# Antibody recognition of coenzyme PQQ synthesis protein D

The target is coenzyme PQQ synthesis protein D from Bacteroidia, or possibly one domain of it. The binder is an antibody Fv.

Target sequence: MYKTDAIFQVKNNNFVTRKVGDEMVIVPLVNSVADMTRVLTLNETGTAIMEALDGQTSLKEVTTKLLDQFDVETTVLQHDLQNFIAEALDKQIIEQIA

Starting Fv: VH: QVQLKQSGPGLVQPSQSLSITCTVSGFSLTSYEVHWVRQSPGKGLEWLGVIFLGGPSNYNTPFTSRLSINKDNSKSQVFFKMNSLQSNDTAIYYCAREDNSQENGLDYWGQGTLVTVSA VL: DILLTQSPVILSVSPGERVSFSCRASQSIEEALHWYQQRTNGSPRLLIKYANKLEDGIPSRFSGSGSGTDFTLSINSVESEDIADYYCQQGFTTKDTFGAGTKLELK

This is the structural model for those sequences.
Amino acid sequence: MYKTDAIFQVKNNNFVTRKVGDEMVIVPLVNSVADMTRVLTLNETGTAIMEALDGQTSLKEVTTKLLDQFDVETTVLQHDLQNFIAEALDKQIIEQIA
Amino acid sequence: QVQLKQSGPGLVQPSQSLSITCTVSGFSLTSYEVHWVRQSPGKGLEWLGVIFLGGPSNYNTPFTSRLSINKDNSKSQVFFKMNSLQSNDTAIYYCAREDNSQENGLDYWGQGTLVTVSA
Amino acid sequence: DILLTQSPVILSVSPGERVSFSCRASQSIEEALHWYQQRTNGSPRLLIKYANKLEDGIPSRFSGSGSGTDFTLSINSVESEDIADYYCQQGFTTKDTFGAGTKLELK
């Protein structure tokens, strides 16, 4: 379980992102060149999580914000957020700063 | 094979600075956080701070003005520096690692560094 | 800050007895409680993660339970090597907090 007061941010120098409607496309950069073989897509929920991880908002605050935006059970959202952070850390898309 | 090795004990005069190096092996500082905890007879175990994978540090509030934690990933070293020591800073100082996962805990600890601040 | 209260301060038991250690948090920490053993002159050793998850290499006589504010560490048959101080630690927030410890001794 990631700590409730933890703060994460996107590692912007490794990726190009483009929001398409309520979804997002993420393209890794290798030596400043887009790697189109490793494109990632985020659905509406993942896009909202990615945008909330702004280097200033704690996970507790992210959870509250997303519960206001989506009509889902708290336990479902918490599970999805925990899994998103685990995967994003593994892929080096985000980092913890506090 | 995981090991955290701390630099040896120190005698520090009042108002002086403390420096401890924690040298790690069997894991990468790019994969694990390193925490610092001290232990004294009067206050037990007291968390001091952490250095995250990317290099930012977070400190326990009473120490923010005088504590600095840095690292060199290529040397597998974490550097603890605390300024303005007083006699109540006498303690055993530990470095310990934590997995940045959903199931964490301080699973490996250094041997401890006894620091005595002269009266 | 989250306060952890451990009780009792000292446990005196005979070998083979069951013993339980209590840790109470000042607010809910869900399951984010860890237990450590510290033998004389040793560093703390992680026993239990997240209230009830036994760390690799820890004997199965150790177990943990609880959630929210009330947590228990148990040893179902105490051995002489279990003589140590035992600490709980919360991992719910970034500022980790430790209990004051419980000393286990043999009669």

The site joins the target's N-terminal loop, Met1 through Ala6, to its C-terminal strand, Glu95 through Ala98, with Lys11 and the helical residues Gln82, Ala86 and Leu89 alongside. Antibody residues carry the prefix H: or L: for the heavy or light chain and are numbered sequentially along each; target residues have no prefix.

All structures and binding outcomes here are computed, and none has been measured. Each variant is compared with the baseline, the best design up to that point.

## H:Phe52Ile

In CDR-H2, H:Phe52 lies against Gln96, Ile97 and Ala98 of the target's strand. Isoleucine brings a large predicted loss, and the variant cannot be placed reliably on the target. A smaller, branched side chain probably cannot cover the stretch that the flat ring spans.

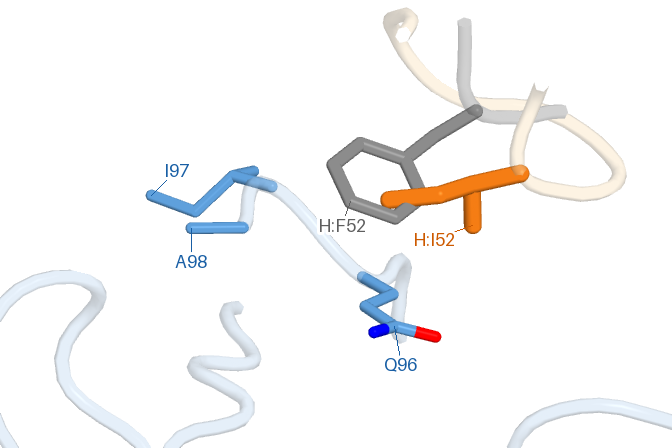
H:Phe52Ile beside Gln96, Ile97 and Ala98, with the old side chain gray, the new one orange and target residues blue. The close-ups each come from a single predicted structure, whose polar contacts are dashed; the text goes by what most predictions agree on, which may be fewer bonds.

## H:Gly54Met

H:Gly54, in the same loop, only grazes Glu95. Methionine is predicted to weaken binding. It reaches Lys11, but the pose shifts and H:Gln102 loses its packing with Tyr2 and Gln82 and its hydrogen bond to Asn83. Accommodating the side chain seems to cost more than the new contact repays.

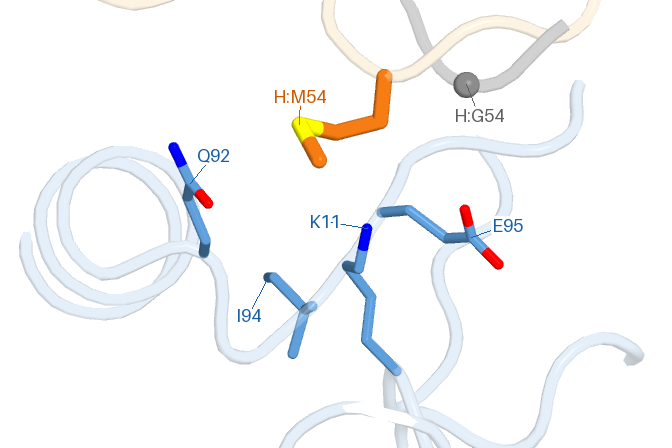
H:Gly54Met with Lys11, Gln92, Ile94 and Glu95.

## L:Ile29Lys

L:Ile29 of CDR-L1 makes marginal contact with Met1. The lysine variant underperforms badly in silico and yields no dependable pose. So faint a contact does not explain the result, but a hydrophobic residue here commonly anchors the loop, and a charge may unsettle it.

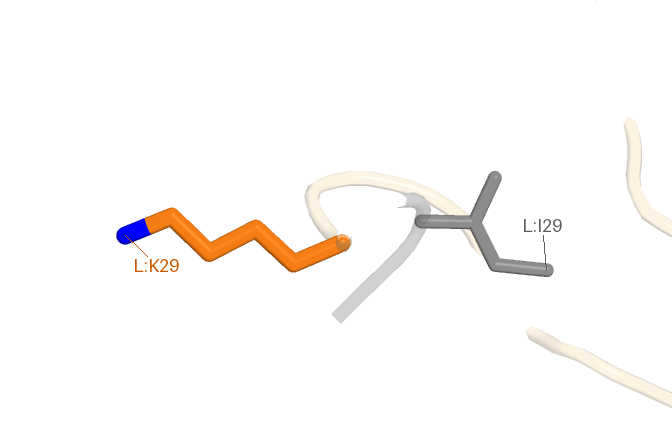
L:Ile29Lys overlaid on the baseline pose, with no target residue near enough to draw.

## L:Gly91Thr

In CDR-L3, L:Gly91 brushes Lys3. Threonine is predicted to destabilize the complex. Its own contact with Lys3 remains faint, and L:Thr94 gains packing on Ala6, but the salt bridge from H:Glu98 to Lys3 disappears, as does the packing of H:Gln102 on Tyr2 and Gln82. The added bulk may disturb the seating of the lysine.

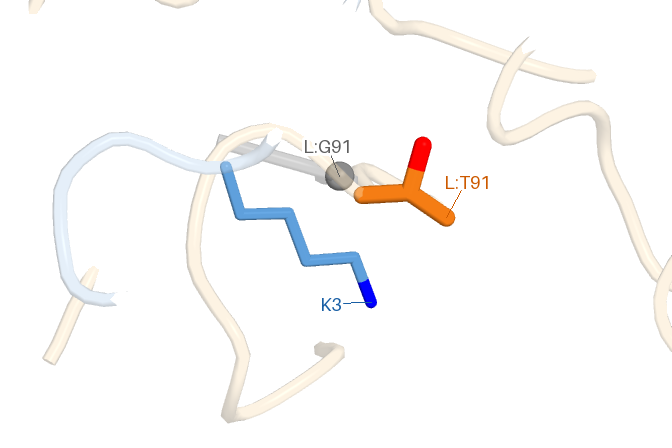
L:Gly91Thr next to Lys3.

## L:Thr94Arg

L:Thr94, also in CDR-L3, rests on Asp5 and hydrogen-bonds to it through both backbone and side chain. Arginine is predicted to diminish binding sharply, leaving no trustworthy pose. Although its charge complements aspartate, this baseline apparently does not accommodate the exchange. The original sequence remains the baseline.

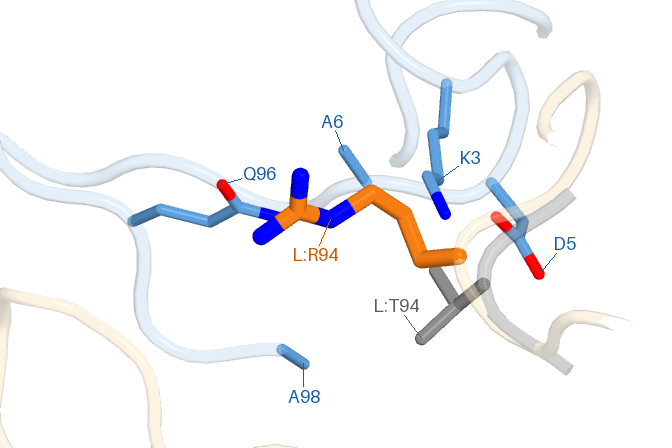
L:Thr94Arg overlaid on the baseline pose, near Lys3, Asp5, Ala6, Gln96 and Ala98.

## H:Glu33Asp

H:Glu33 of CDR-H1 has only a glancing contact with Gln96. Shortening it by one methylene gives a large predicted gain, and the variant becomes the baseline.

Aspartate touches Gln96 just as lightly. Elsewhere, H:Asn100 begins to pack on Tyr2, while H:Gln102 gives up its packing on Gln82 and its bond to Asn83, and L:Tyr50 loses a bond to the Met1 backbone. These changes do not readily account for the size of the gain. The shorter acid may let CDR-H3 settle better against the N-terminus.

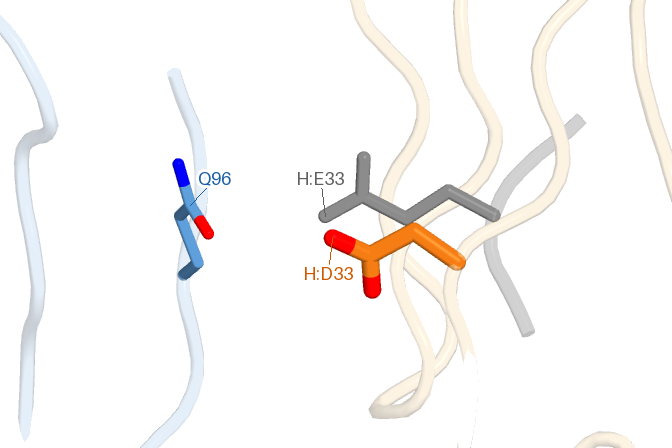
H:Glu33Asp beside Gln96.

## H:Glu98Arg

From CDR-H3, H:Glu98 forms a salt bridge with Lys3. Reversing its charge is predicted to weaken binding severely. Arginine now sits close to the positive lysine. The backbone of L:Thr93 gains a bond to Lys3, but H:Gln102 loses its backbone pairing with Met1, and L:Phe92 loses both pairing and packing with Thr4. Repulsion probably dislodges the N-terminal segment on either side of the lysine.

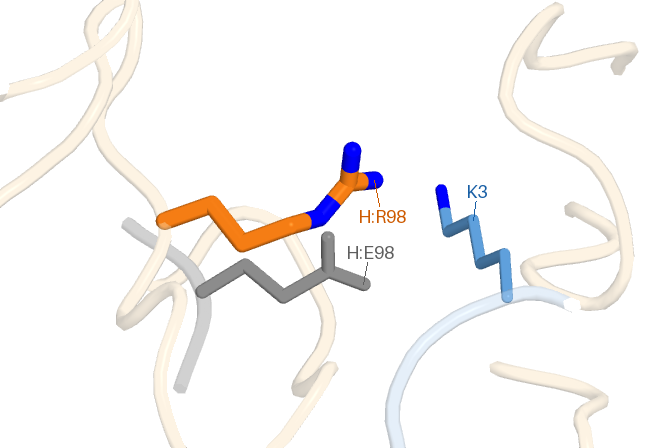
H:Glu98Arg next to Lys3.

## L:Thr93Phe

L:Thr93 packs against Asp5 from within CDR-L3. With phenylalanine the predicted loss is large, and no convincing pose emerges. The ring may be too bulky for a position so close to the target's loop.

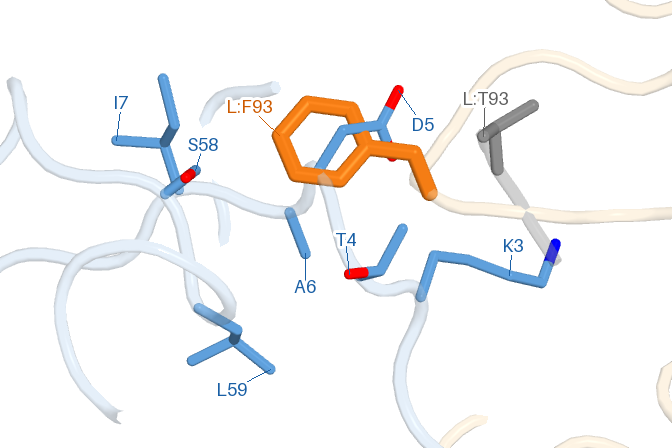
L:Thr93Phe overlaid on the baseline pose, with Lys3 through Ile7, Ser58 and Leu59.

## L:Thr93Lys

Lysine replaces the same threonine, placing a positive charge at the position that contacts Asp5. This variant is predicted to destabilize the complex greatly, and its placement is uncertain. Any attraction to the aspartate seems insufficient to make up for losing the compact side chain.

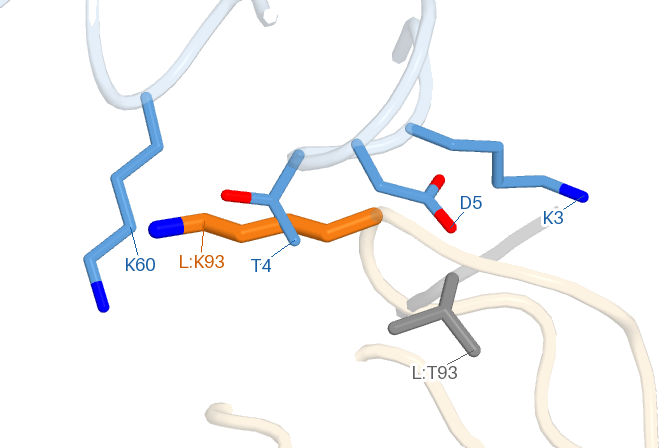
L:Thr93Lys overlaid on the baseline pose, with Lys3, Thr4, Asp5 and Lys60.

## L:Thr93Leu

Leucine offers a medium-sized aliphatic group in place of the threonine against Asp5. It falls far short of the baseline in silico, again without a reliable pose. Aromatic, charged and aliphatic replacements all fare alike, which suggests a need for threonine's small size, its β-branching or its hydroxyl. These variants cannot separate the three.

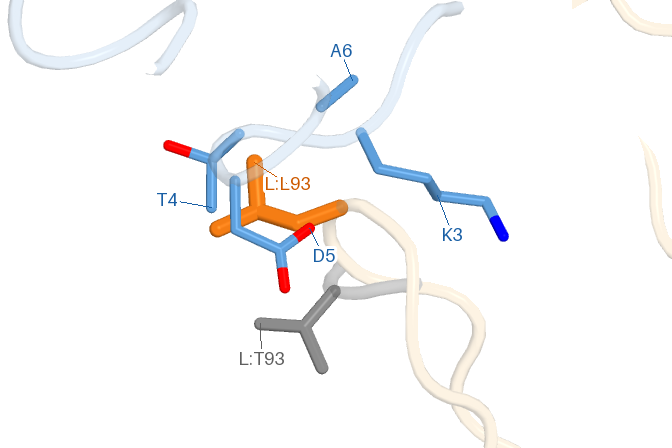
L:Thr93Leu overlaid on the baseline pose, with Lys3, Thr4, Asp5 and Ala6.

## L:Thr94Arg revisited

The baseline now carries H:Asp33, and L:Thr94 still makes backbone and side-chain hydrogen bonds to Asp5. This time arginine leaves predicted binding about the same, so threonine stays.

Arginine keeps the backbone bond, adds a salt bridge to Asp5 and a bond to its backbone, and packs on Asp5 and Ala98. The improved baseline may tolerate a change that the original could not. In neither setting does the complementary charge offer a predicted advantage.

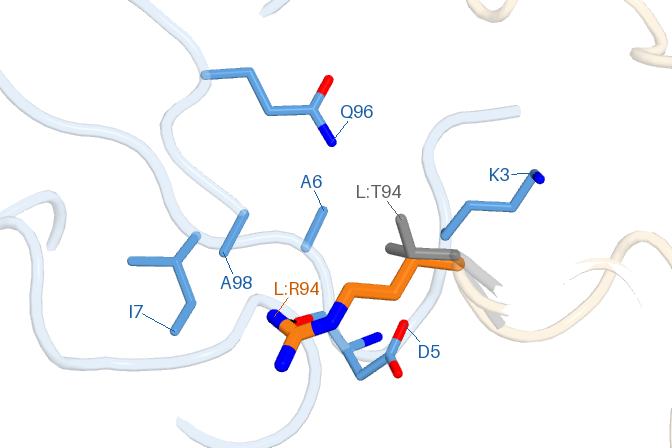
L:Thr94Arg among Lys3, Asp5, Ala6, Ile7, Gln96 and Ala98.

## H:Ser57Val

H:Ser57 of CDR-H2 sits at the fringe of the interface, scarcely reaching Ile97. Valine produces a predicted loss. It comes no more firmly into contact with Ile97, and the only addition is H:Glu103 packing on Met1. The contacts leave the loss unexplained; a small polar residue may simply suit the loop better.

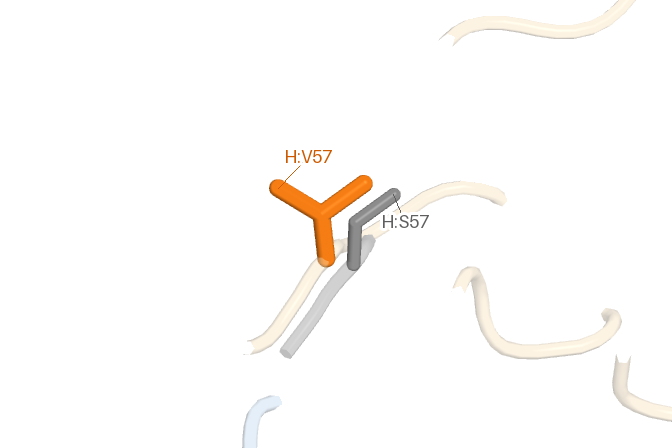
H:Ser57Val, with no target residue near enough to draw.

## L:Asp96Ser

L:Asp96 of CDR-L3 forms a salt bridge with Lys3, the lysine also held by H:Glu98. Serine is predicted to strengthen binding and is carried into the baseline.

The serine makes no persistent target contact. However, H:Asn100 now hydrogen-bonds to Lys3, and both H:Asn100 and H:Glu103 pack on Met1. One carboxylate may be enough for this lysine: removing the second could relieve crowded negative charge and let CDR-H3 close in.

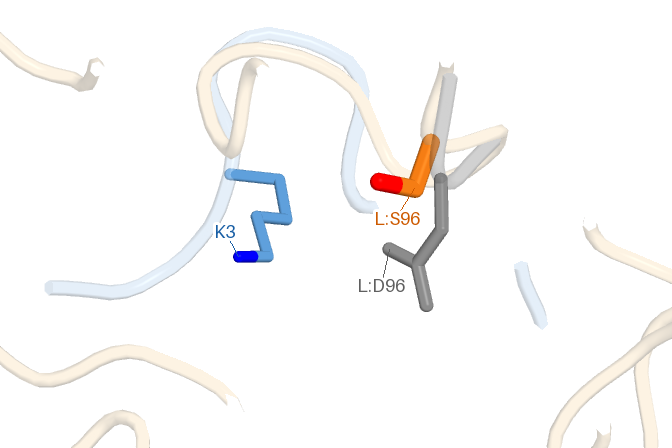
L:Asp96Ser near Lys3.

## L:Phe92Glu

L:Phe92 in CDR-L3 packs on Thr4 and pairs with it backbone to backbone. Glutamate makes no appreciable difference in silico and is not adopted. It preserves both interactions and adds another hydrogen bond from its backbone to Thr4. The main chain appears to do most of the work here.

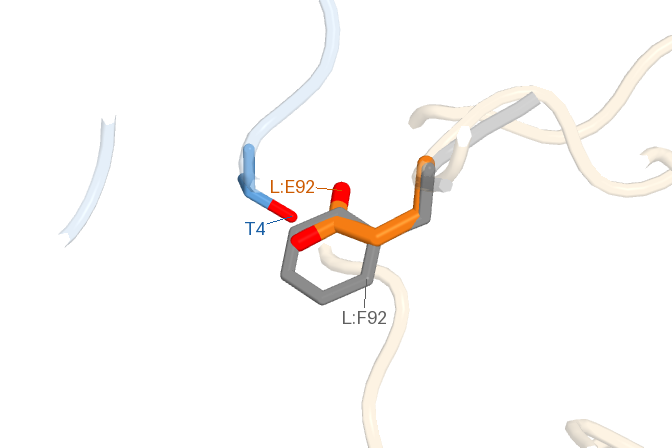
L:Phe92Glu beside Thr4.

## L:Phe92Met

Methionine puts a flexible, nonpolar chain in place of the same ring on Thr4. Predicted binding is essentially unchanged, and phenylalanine is retained. The contacts match those of glutamate. That three such different side chains perform alike supports the view that backbone pairing matters most at this position.

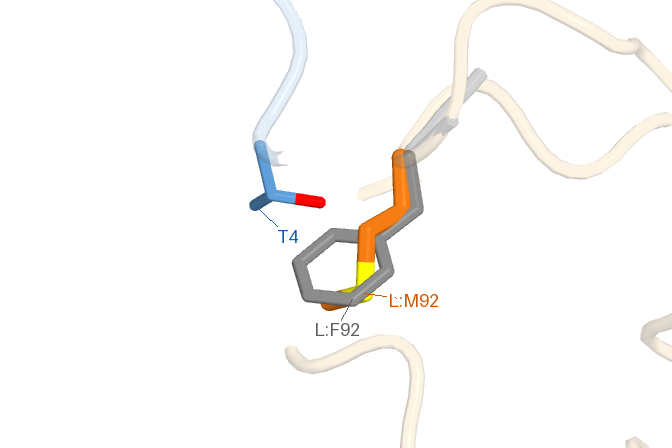
L:Phe92Met beside Thr4.

## H:Asn58Tyr

H:Asn58 of CDR-H2 just skims Ala98. The tyrosine variant is level with the baseline in silico and is set aside. Both the new ring and L:Thr94 pack on Ala98, while H:Asn100 loses its packing on Met1 and its backbone pairing with Tyr2. Gains at the C-terminus seem to be offset at the N-terminus.

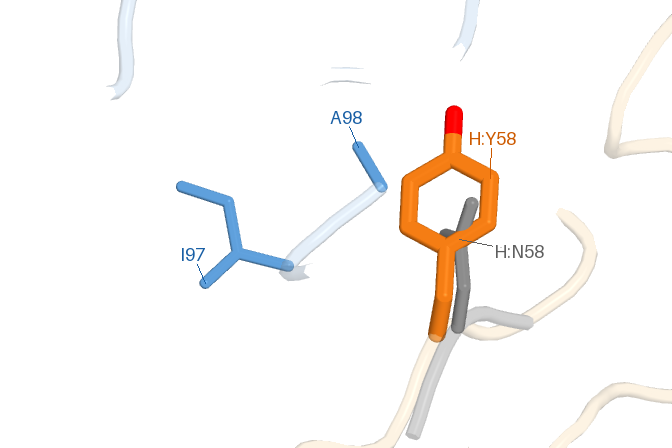
H:Asn58Tyr with Ile97 and Ala98.

## The resulting design

The best design carries H:Glu33Asp and L:Asp96Ser. It far outperforms the starting Fv in silico, and its interface is predicted with confidence.

Final Fv: VH: QVQLKQSGPGLVQPSQSLSITCTVSGFSLTSYDVHWVRQSPGKGLEWLGVIFLGGPSNYNTPFTSRLSINKDNSKSQVFFKMNSLQSNDTAIYYCAREDNSQENGLDYWGQGTLVTVSA VL: DILLTQSPVILSVSPGERVSFSCRASQSIEEALHWYQQRTNGSPRLLIKYANKLEDGIPSRFSGSGSGTDFTLSINSVESEDIADYYCQQGFTTKSTFGAGTKLELK

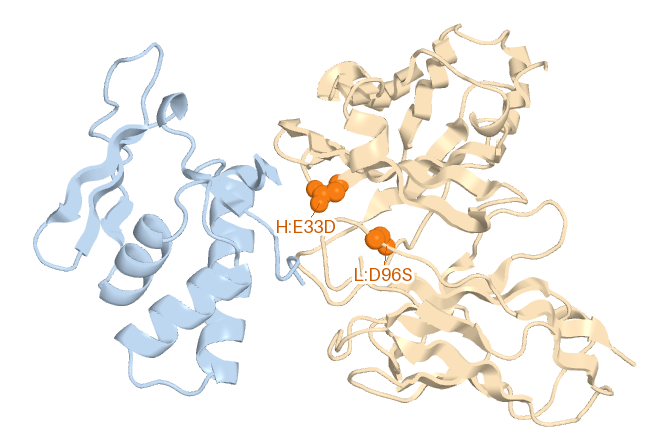
The final complex, with the target pale blue, the binder pale orange and the changed side chains as orange spheres.

## What this target wants from a binder

The predictions favor a binder that holds the N-terminal loop largely through backbone hydrogen bonds. H:Asn100 pairs with Met1 and Tyr2, H:Gln102 with Met1, and L:Phe92 with Thr4, while L:Tyr50 and H:Glu103 pack around Met1. Lys3 is best served by one salt bridge, from H:Glu98, with neutral hydrogen bonds from H:Asn100 and the backbone of L:Gly91. Serine is preferred to a second acid at L:96. Beside Asp5, threonine is strongly favored at L:93 and is the safer choice at L:94, whereas L:92 accepts varied side chains.

On the C-terminal side, the models favor the aromatic H:Phe52 across Gln96 to Ala98, supported by H:Pro56 on Ile97 and H:Leu53 on the helical Leu89. Near Gln96, H:33 does much better as aspartate than as glutamate.

The predictions argue against a positive charge facing Lys3, lysine in place of L:Ile29, and added bulk at H:Gly54, H:Ser57, L:Gly91 or L:Thr93. Extra contacts alone are a poor guide, since both retained edits shorten a side chain and appear to help through the fit of other residues.